Redesigning a minibinder against tRNA pseudouridine synthase A

The target is bacterial tRNA pseudouridine synthase A.

Target sequence: MNIKLIVEYDGTRYHGWQTQPNTATIQETLEKAISTFLGTPTKVTGSGRTDAGVHALGQVVNFHCEREYTPHRMRRALNALTPEDITIKEVEVVPEEFDARRDGRCRVYEYWILNRPTASPFYLNRALHVHEPLDVAAMQHAIECLVGKHDFSSFRAAGCDALSPVREVYQISLKKRGELWVFRIEATAFLRHMVRNIIGTLLEVGRGARTVENFSRLLVNRDRTQAGPTATPQGLYLVEVRY

Starting binder, 94 residues: SAEEEFEPMAANFFALIKELYEKYMDPEASLEDRVWLLRWMIRGLQFLIEDAENHGLEANPIYEKSKRMKEALEKELPIVEAALEEEKRRKSGQ

Predicted starting complex, target first:
């Protein structure tokens, strides 16, 4: 059978999604829990990689197993086999041909910013604290140009293996949610560090160090060295994958 | 059946718990890691207890084994938690 999971995790203690030697990763931890439950080595497919320290509210995973289990019993067992910073929210039997990475049509990320003079213990590893005043209206104007199909080379990290830097952004916003400013972006897929590079550059706009016009020119400059520094990972969440 | 699934599943859970306990006993393990490992092992044992209860398997020796192991770890947890809180106070007083 083919099993789809919706997975939530606090990425703070992990060196990202992708299995690596001698480091704790989300993928390896999930594979260990699933392999333990099934009693056989089992590999998973994830909808997308998240960087070290990045969180997820809705990572999608699938794996194949030969034995039938009720989704309810499997969810309870897997949650007992994962550490406290990883939660299996949903378990679903899906068609054998379903692939969480290939079949994903849209990925949704949020970046959480706490903009106030003081830090908060409630967001220590859950948002980026920015103590300086931000010109949020300028930031909101700057992101408007990112909607649509563009070459995002200016926001791509070195070592990105993507064959094309072209991505389609369906929707983007920066809105207040309680004490947070929440950046939200919906796209087909993302380049390495793309969202965090957008945020790092957008913060320069918010601080008055970069104009809205200069920000928009980054889509035609196609030069990563002209964009801002990569924002820290603790503010970034993989929220949802649509199929 | 649920009964035929229970014993092999429990054996796999105990193998993980043994591995976690070895990490817990590592003299280089931090107090934060020890609390985290204890909570994880307790959660695994709680699942086995509840799964046995949900399927009428309380007569299976694994049920009592799981309860005894969980009780032992639950006695350790507040001791390690108190040590961690004391460590944090000393560091914040520097």
């Amino acid at each position: 059978m083919n099993i789809k999971l919706i997975v939530e995790y606090d990425g703070t203690r992990y060196h990202g999604w992708q299995t690596q030697p001698n480091t704790a990763t989300i993928q390896e931890t999930l594979e260990k829990a699933i392999s333990t439950f099934l009693g056989t080595p089992t590999k998973v497919t994830g909808s997308g990689r998240t960087d070290a320290g990045v969180h997820a509210l809705g990572q999608v995973v699938n794996f194949h197993c030969e034995r039938e289990y009720t989704p309810h019993r499997m969810r309870r067992a897997l949650n007992a086999l994962t550490p406290e910073d990883i939660t299996i929210k949903e378990v679903e039997v899906v068609p054998e041909e379903f692939d969480a990475r290939r079949d994903g049509r849209c990925r949704v990320y949020e970046y959480w910013i706490l903009n106030r003079p003081t830090a908060s213990p409630f967001y220590l590893n859950r948002a980026l604290h920015v103590h300086e005043p931000l010109d949020v209206a300028a930031m909101q104007h700057a992101i408007e140009c990112l909607v649509g199909k563009h070459d995002f080379s200016s926001f791509r990290a070195a070592g990105c293996d993507a064959l094309s830097p072209v991505r389609e952004v369906y929707q983007i916003s920066l809105k207040k949610r309680g004490e947070l400013w929440v950046f939200r972006i919906e796209a087909t897929a993302f380049l390495r560090h793309m969202v965090r590079n957008i945020i790092g550059t957008l913060l320069e706009v918010g601080r008055g160090a970069r104009t809205v016009e200069n920000f928009s020119r980054l889509l035609v400059n196609r030069d990563r060295t002209q964009a801002g520094p990569t924002a820290t990972p603790q503010g970034l969440y993989l929220v949802e994958v649509r199929y | 059946s649920a009964e035929e699934e229970f014993e092999p599943m429990a054996a796999n859970f105990f193998a993980l718990i043994k591995e976690l306990y070895e990490k817990y006993m590592d003299p280089e393990a931090s107090l934060e890691d020890r609390v985290w490992l204890l909570r994880w092992m307790i959660r695994g044992l709680q699942f086995l207890i509840e799964d046995a209860e949900n399927h009428g398997l309380e007569a299976n020796p694994i049920y009592e084994k799981s309860k005894r192991m969980k009780e032992a770890l639950e006695k350790e947890l507040p001791i390690v938690e108190a040590a961690l809180e004391e460590e944090k106070r000393r560091k914040s007083g520097q």

Every structure and outcome here comes from computational prediction, and none has been confirmed by experiment.

1. We begin with M9N in the binder's first helix, where methionine rests against target F37. The variant is predicted to keep about the affinity of the starting design, so M9 stays. Asparagine only grazes target F37 and R73, while other contacts come and go, which suggests that the methionine's packing is not essential.

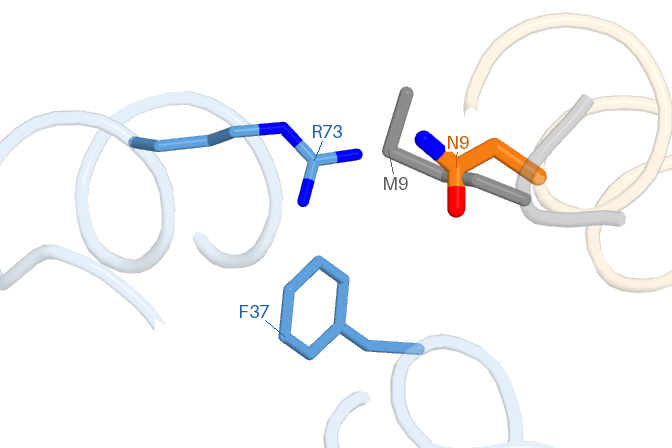
M9N beside target F37 and R73, with the old side chain in gray, the new one in orange and target residues in blue. Throughout, dashed lines are the polar contacts of just the one model drawn; the text goes by what most predictions agree on, which may be fewer bonds.

2. Next is M9E+W40F. Binder M9 touches target F37, while W40, in the second helix, lies against target L81, T82 and P83 and hydrogen-bonds to the backbone of the first two. The modelled binder holds on more loosely than the starting design, and we keep neither replacement. E9 forms a salt bridge with target R73, and F40 preserves the packing but cannot donate a hydrogen bond. That loss is a plausible cause, though the glutamate may contribute.

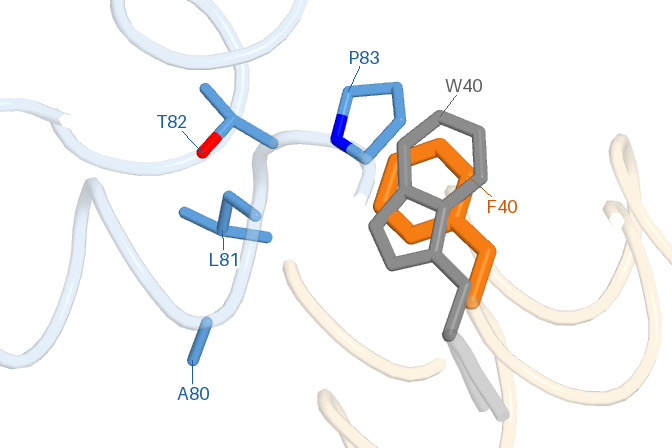
W40F with target A80, L81, T82 and P83.

3. R43E reverses the charge of an arginine that hydrogen-bonds to the backbone of target N79 and T82 and leans on P83 and E84. The prediction is that binding is essentially unchanged, and R43 stays. Glutamate merely brushes target A80, so the arginine's contacts seem to be worth less than they look.

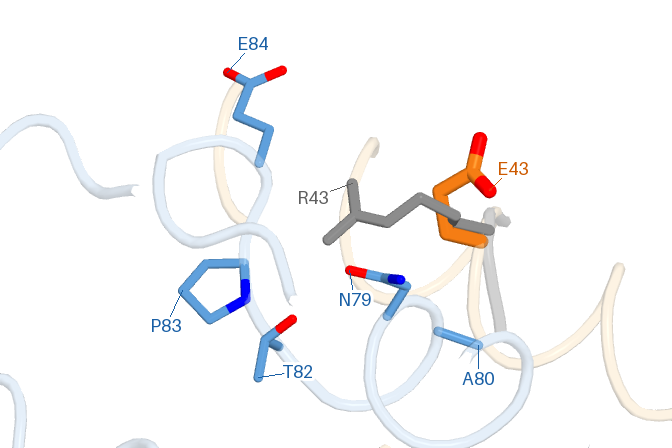
R43E with target N79, A80, T82, P83 and E84.

4. L16Q+D33L replaces a first-helix leucine touching target L81 and a second-helix aspartate paired with target R13. The computed effect is favorable, making this the best design so far. Q16 still meets target L81 and adds a hydrogen bond to its backbone, whereas L33 has no lasting contact. An amide satisfying an exposed backbone group could explain the gain, but neither replacement is tested alone.

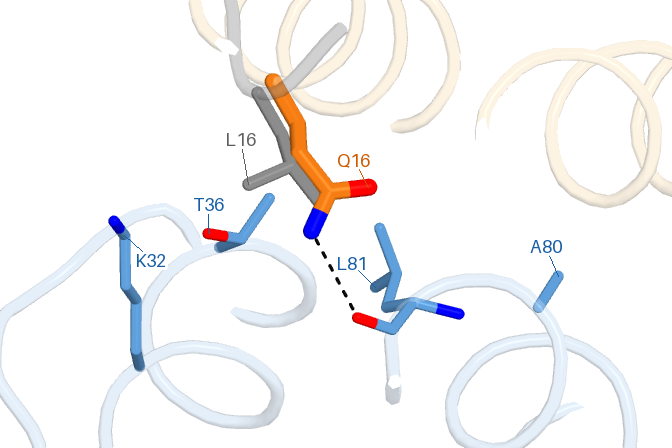
L16Q with target K32, T36, A80 and L81.

5. E32R+F47L changes two second-helix residues. Binder E32 pairs with target R13, and F47 lies across R76, A77 and A80 of a target helix. The predicted interface is far worse than that of the best design so far, and both replacements are dropped. The binder cannot be placed reliably, so there are no new contacts to read. Leucine may cover the small alanines less well than a ring does, and the new arginine may repel target R13.

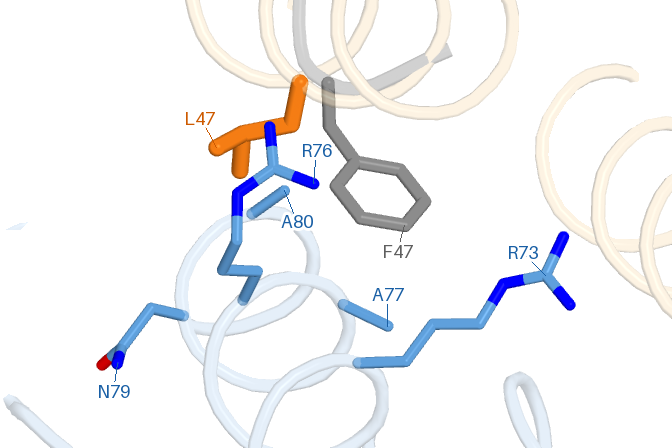
F47L laid onto the earlier design's pose, with target R73, R76, A77, N79 and A80.

6. F47M+D51H replaces that same ring, along with a binder aspartate that forms a salt bridge with target R73. The variant shows greatly reduced binding in the prediction and is set aside. Its position on the target is uncertain. Methionine is more flexible than phenylalanine and histidine lacks the negative charge, so packing, charge pairing or both may suffer.

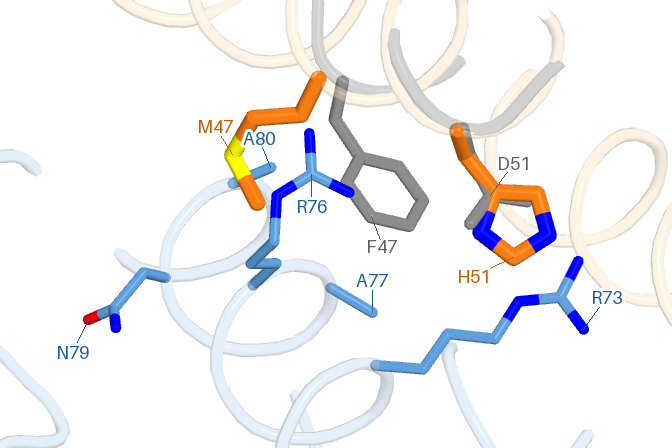
F47M+D51H laid onto the earlier design's pose, with target R73, R76, A77, N79 and A80.

7. E50Y puts an aromatic ring where a second-helix glutamate pairs with target R76. The variant is expected to roughly match the affinity of the best design so far, so E50 remains. Tyrosine lies against target R76 and hydrogen-bonds to target H72, perhaps making up for the salt bridge and for contacts lost by binder A2 and E5.

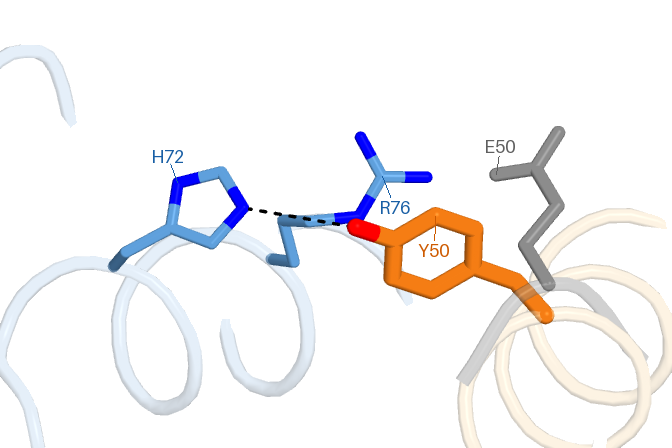
E50Y with target H72 and R76.

8. Now consider F13M+K23L+D51N+N54S. Binder F13 nestles against target A77, A80 and L81, and K23 sits near the like charge of target K32. Binder D51 pairs with target R73, and N54 skims target R76. After these replacements, the binder is predicted to hold on far more loosely, and none is kept. No dependable arrangement emerges. Losing the ring at 13 or the charge at 51 are reasonable suspects, but we cannot separate them.

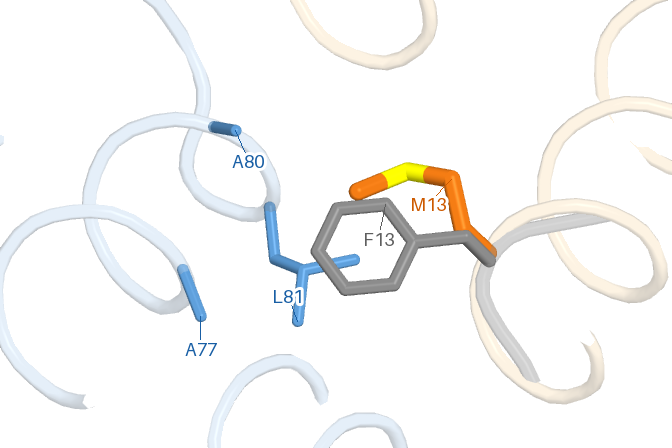
F13M laid onto the earlier design's pose, with target A77, A80 and L81.

9. W36R replaces a second-helix tryptophan that rests on target loop residues P83 and E84 and hydrogen-bonds to the latter. The prediction is that it strengthens binding, and it joins the best design so far. Arginine lies along target R13 and E84, forming a salt bridge with E84. That attraction apparently outweighs having the positive charge of target R13 nearby.

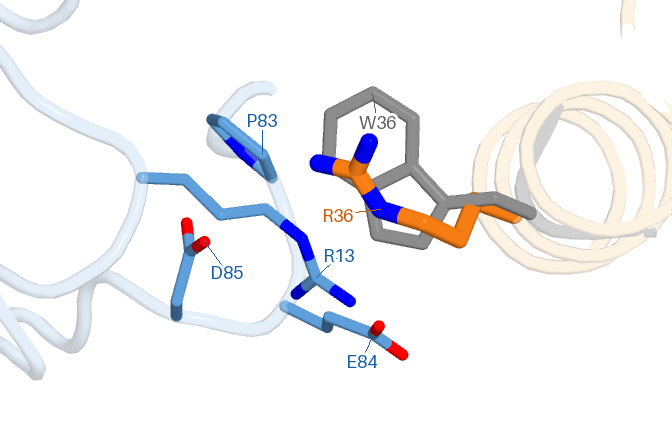
W36R with target R13, P83, E84 and D85.

10. N12Q+G44S+E50N+D51K spans both helices. Binder N12 touches target T36 and hydrogen-bonds to its backbone, G44 grazes target A80, and E50 and D51 pair with target R76 and R73, respectively. The computed effect is strongly unfavorable, so the set is discarded. With no trustworthy complex to inspect, we can only infer that removing two acids and adding a lysine suits those target arginines poorly.

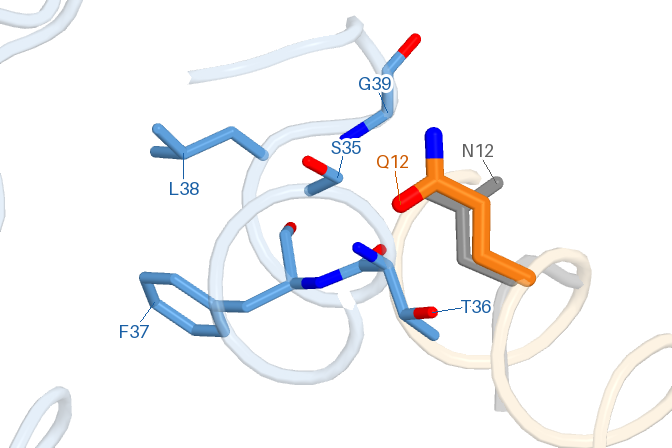
N12Q laid onto the earlier design's pose, with target S35, T36, F37, L38 and G39.

11. F13I+F47L exchanges two binder rings for branched aliphatic side chains. Together the rings cover target R76, A77, A80 and L81. The modelled interface is far worse than that of the best design so far, and both phenylalanines stay. The variant finds no convincing placement. Both new residues are hydrophobic, which suggests that this patch also needs the size or flat shape of at least one ring.

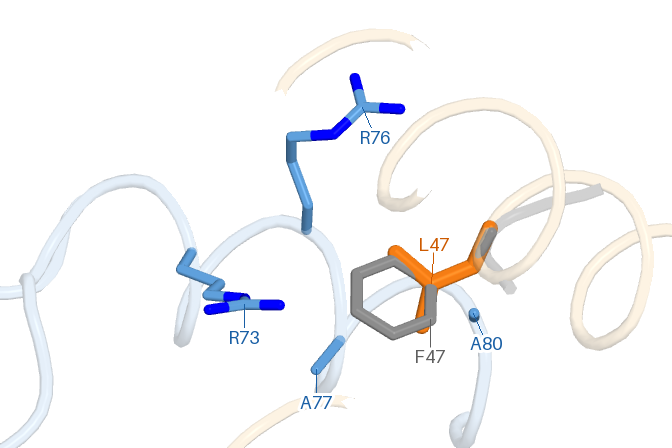
F47L with target R73, R76, A77 and A80.

12. E5H+E19D+R43S+D51T alters four charged residues. Binder E5 touches target Y69 and, like D51, pairs with target R73. Binder E19 pairs with target K32, and R43 bonds to the backbone of target T82. The variant shows much weaker predicted binding and is not carried forward. Its contacts cannot be assigned, but removing both acidic partners of target R73 is a possible cause.

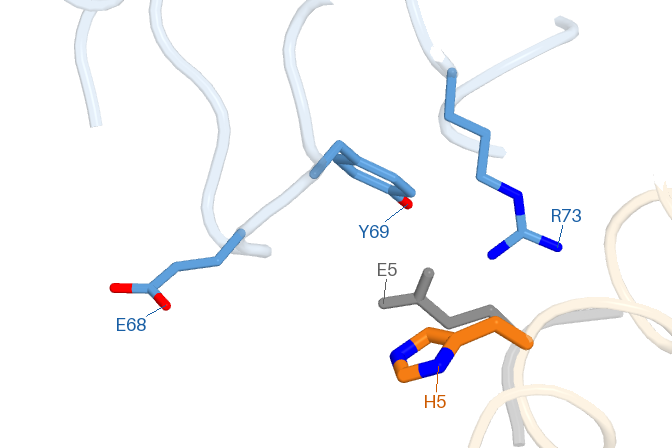
E5H laid onto the earlier design's pose, with target E68, Y69 and R73.

13. E5S+M9N+R43K+F47Y revisits familiar contacts: E5 with target Y69 and R73, M9 with target F37, R43 with target T82, and F47 with target R76, A77 and A80. The variant is expected to lose a great deal of affinity, and we leave it behind. How it would dock is unclear. M9N alone is tolerated in the starting design, as is a replacement at 43, so suspicion leans toward the lost acid or the added ring hydroxyl.

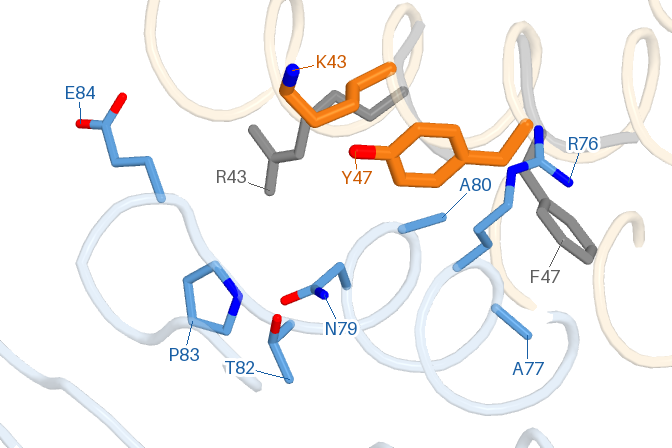
F47Y+R43K laid onto the earlier design's pose, with target R76, A77, N79, A80, T82, P83 and E84.

14. R36Y replaces the binder arginine that touches target R13 and pairs with target E84. The modelled binder holds on more loosely than the best design so far, so R36 stays. Tyrosine contacts target R13, P83 and E84 but offers no salt bridge. Arginine fares better than both aromatics tried here, consistent with charge mattering more than ring packing.

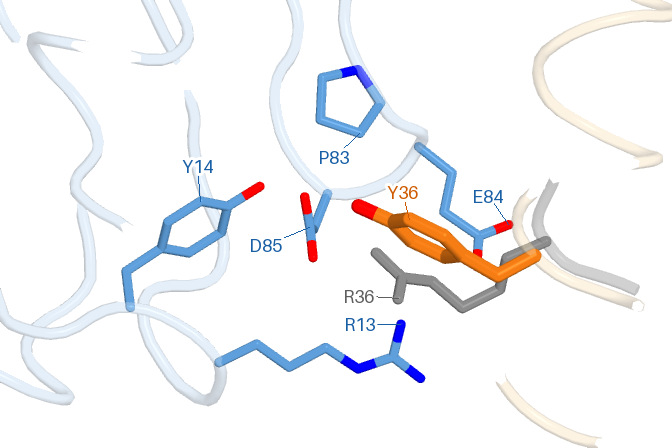
R36Y with target R13, Y14, P83, E84 and D85.

15. In E5D+G44A+N54D+H55L, the outgoing E5 touches target Y69 and pairs with target R73, on which binder H55 also rests. Binder G44 and N54 just reach target A80 and R76, respectively. The prediction is stronger binding, and all four enter the best design so far. D5 forms salt bridges with target R67 and R73, and D54 with target R76, while A44 and L55 make only glancing contact. Binder Q16 gains a hydrogen bond to target T36, and W40 one to the backbone of target A80. Fuller charge pairing may help, as may alanine's steadying of the helix, but no single replacement can take the credit.

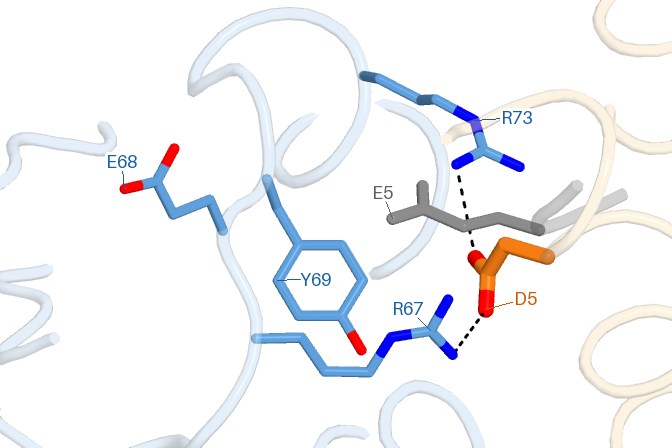
E5D with target R67, E68, Y69 and R73.

16. E4A+R34K changes one residue in each of these binder helices, neither in sustained contact with the target. The computed effect is negligible, and the best design so far stands. The new residues do not engage the target either, which probably explains the result.

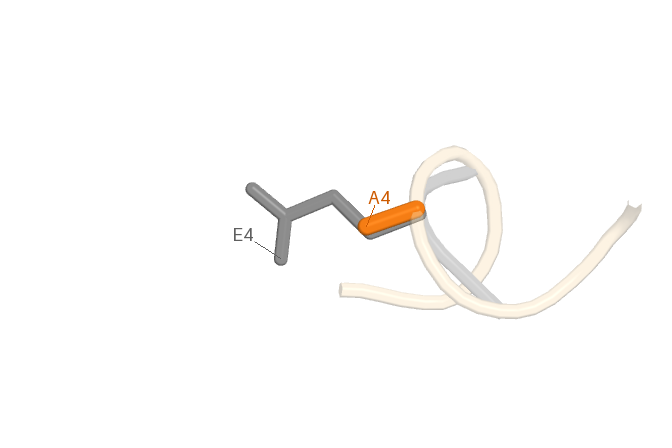
E4A, with no target residue near enough to be drawn.

17. Now take N12T+Q16A+W40Y+E50D. Binder N12 and Q16 hydrogen-bond to target T36, and Q16 also to the backbone of target L81. Binder W40 covers target L81 to P83 and bonds to the backbone of target A80 and T82, while E50 pairs with target R76. The predicted interface is far worse, and the set is rejected. T12 and D50 preserve their predecessors' contacts, but A16 loses its hydrogen bonds, and Y40 keeps the packing while bonding to the backbone of target L81 instead. This points to positions 16 and 40 without isolating either.

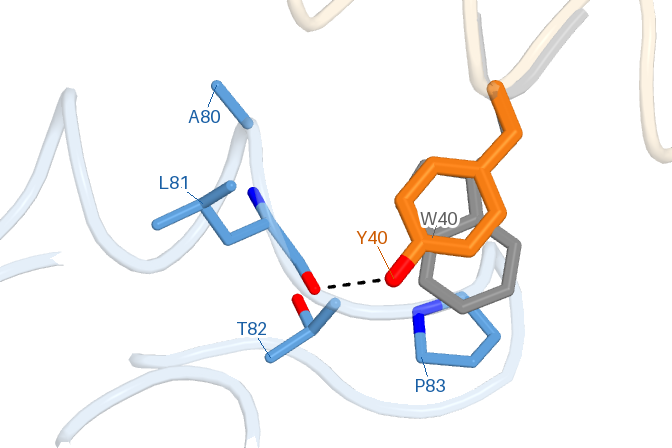
W40Y with target A80, L81, T82 and P83.

The best design overall comes from trial 15. It carries E5D+L16Q+D33L+W36R+G44A+N54D+H55L, has a confidently modelled interface, and is predicted to bind far better than the starting design.

Final sequence: SAEEDFEPMAANFFAQIKELYEKYMDPEASLELRVRLLRWMIRALQFLIEDAEDLGLEANPIYEKSKRMKEALEKELPIVEAALEEEKRRKSGQ

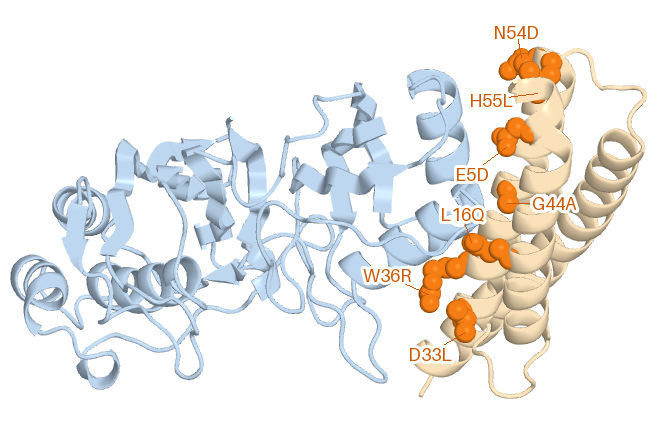
The whole final complex, with the target in pale blue, the binder in pale orange and side chains that differ from the start as orange spheres.

What does this target want from a binder? The predictions favor an aromatic center, with binder F13 and F47 covering the target helix from R76 to L81, and binder W40 lying over target L81 to P83. Around it they favor side chains that hydrogen-bond to the target's backbone, notably the indole of W40 and the amide of Q16, with binder N12 reaching target T36.

They also favor complementary charges: acids at binder positions 5, 51 and 54 facing target R67, R73 and R76, and arginine at binder position 36 beside target E84, although that salt bridge is not evident in the final complex. Binder E19 supplies a further pairing with target K32. Binder positions 9, 43 and 50 each tolerate the one replacement tested there alone.

The predictions argue against trading binder R36 for an aromatic, shrinking W40, replacing F13 or F47, or removing the charge of D51. Every trial that alters F47 or D51 fares far worse, but always with other replacements present. Of these warnings, only the one about position 36 rests on single replacements.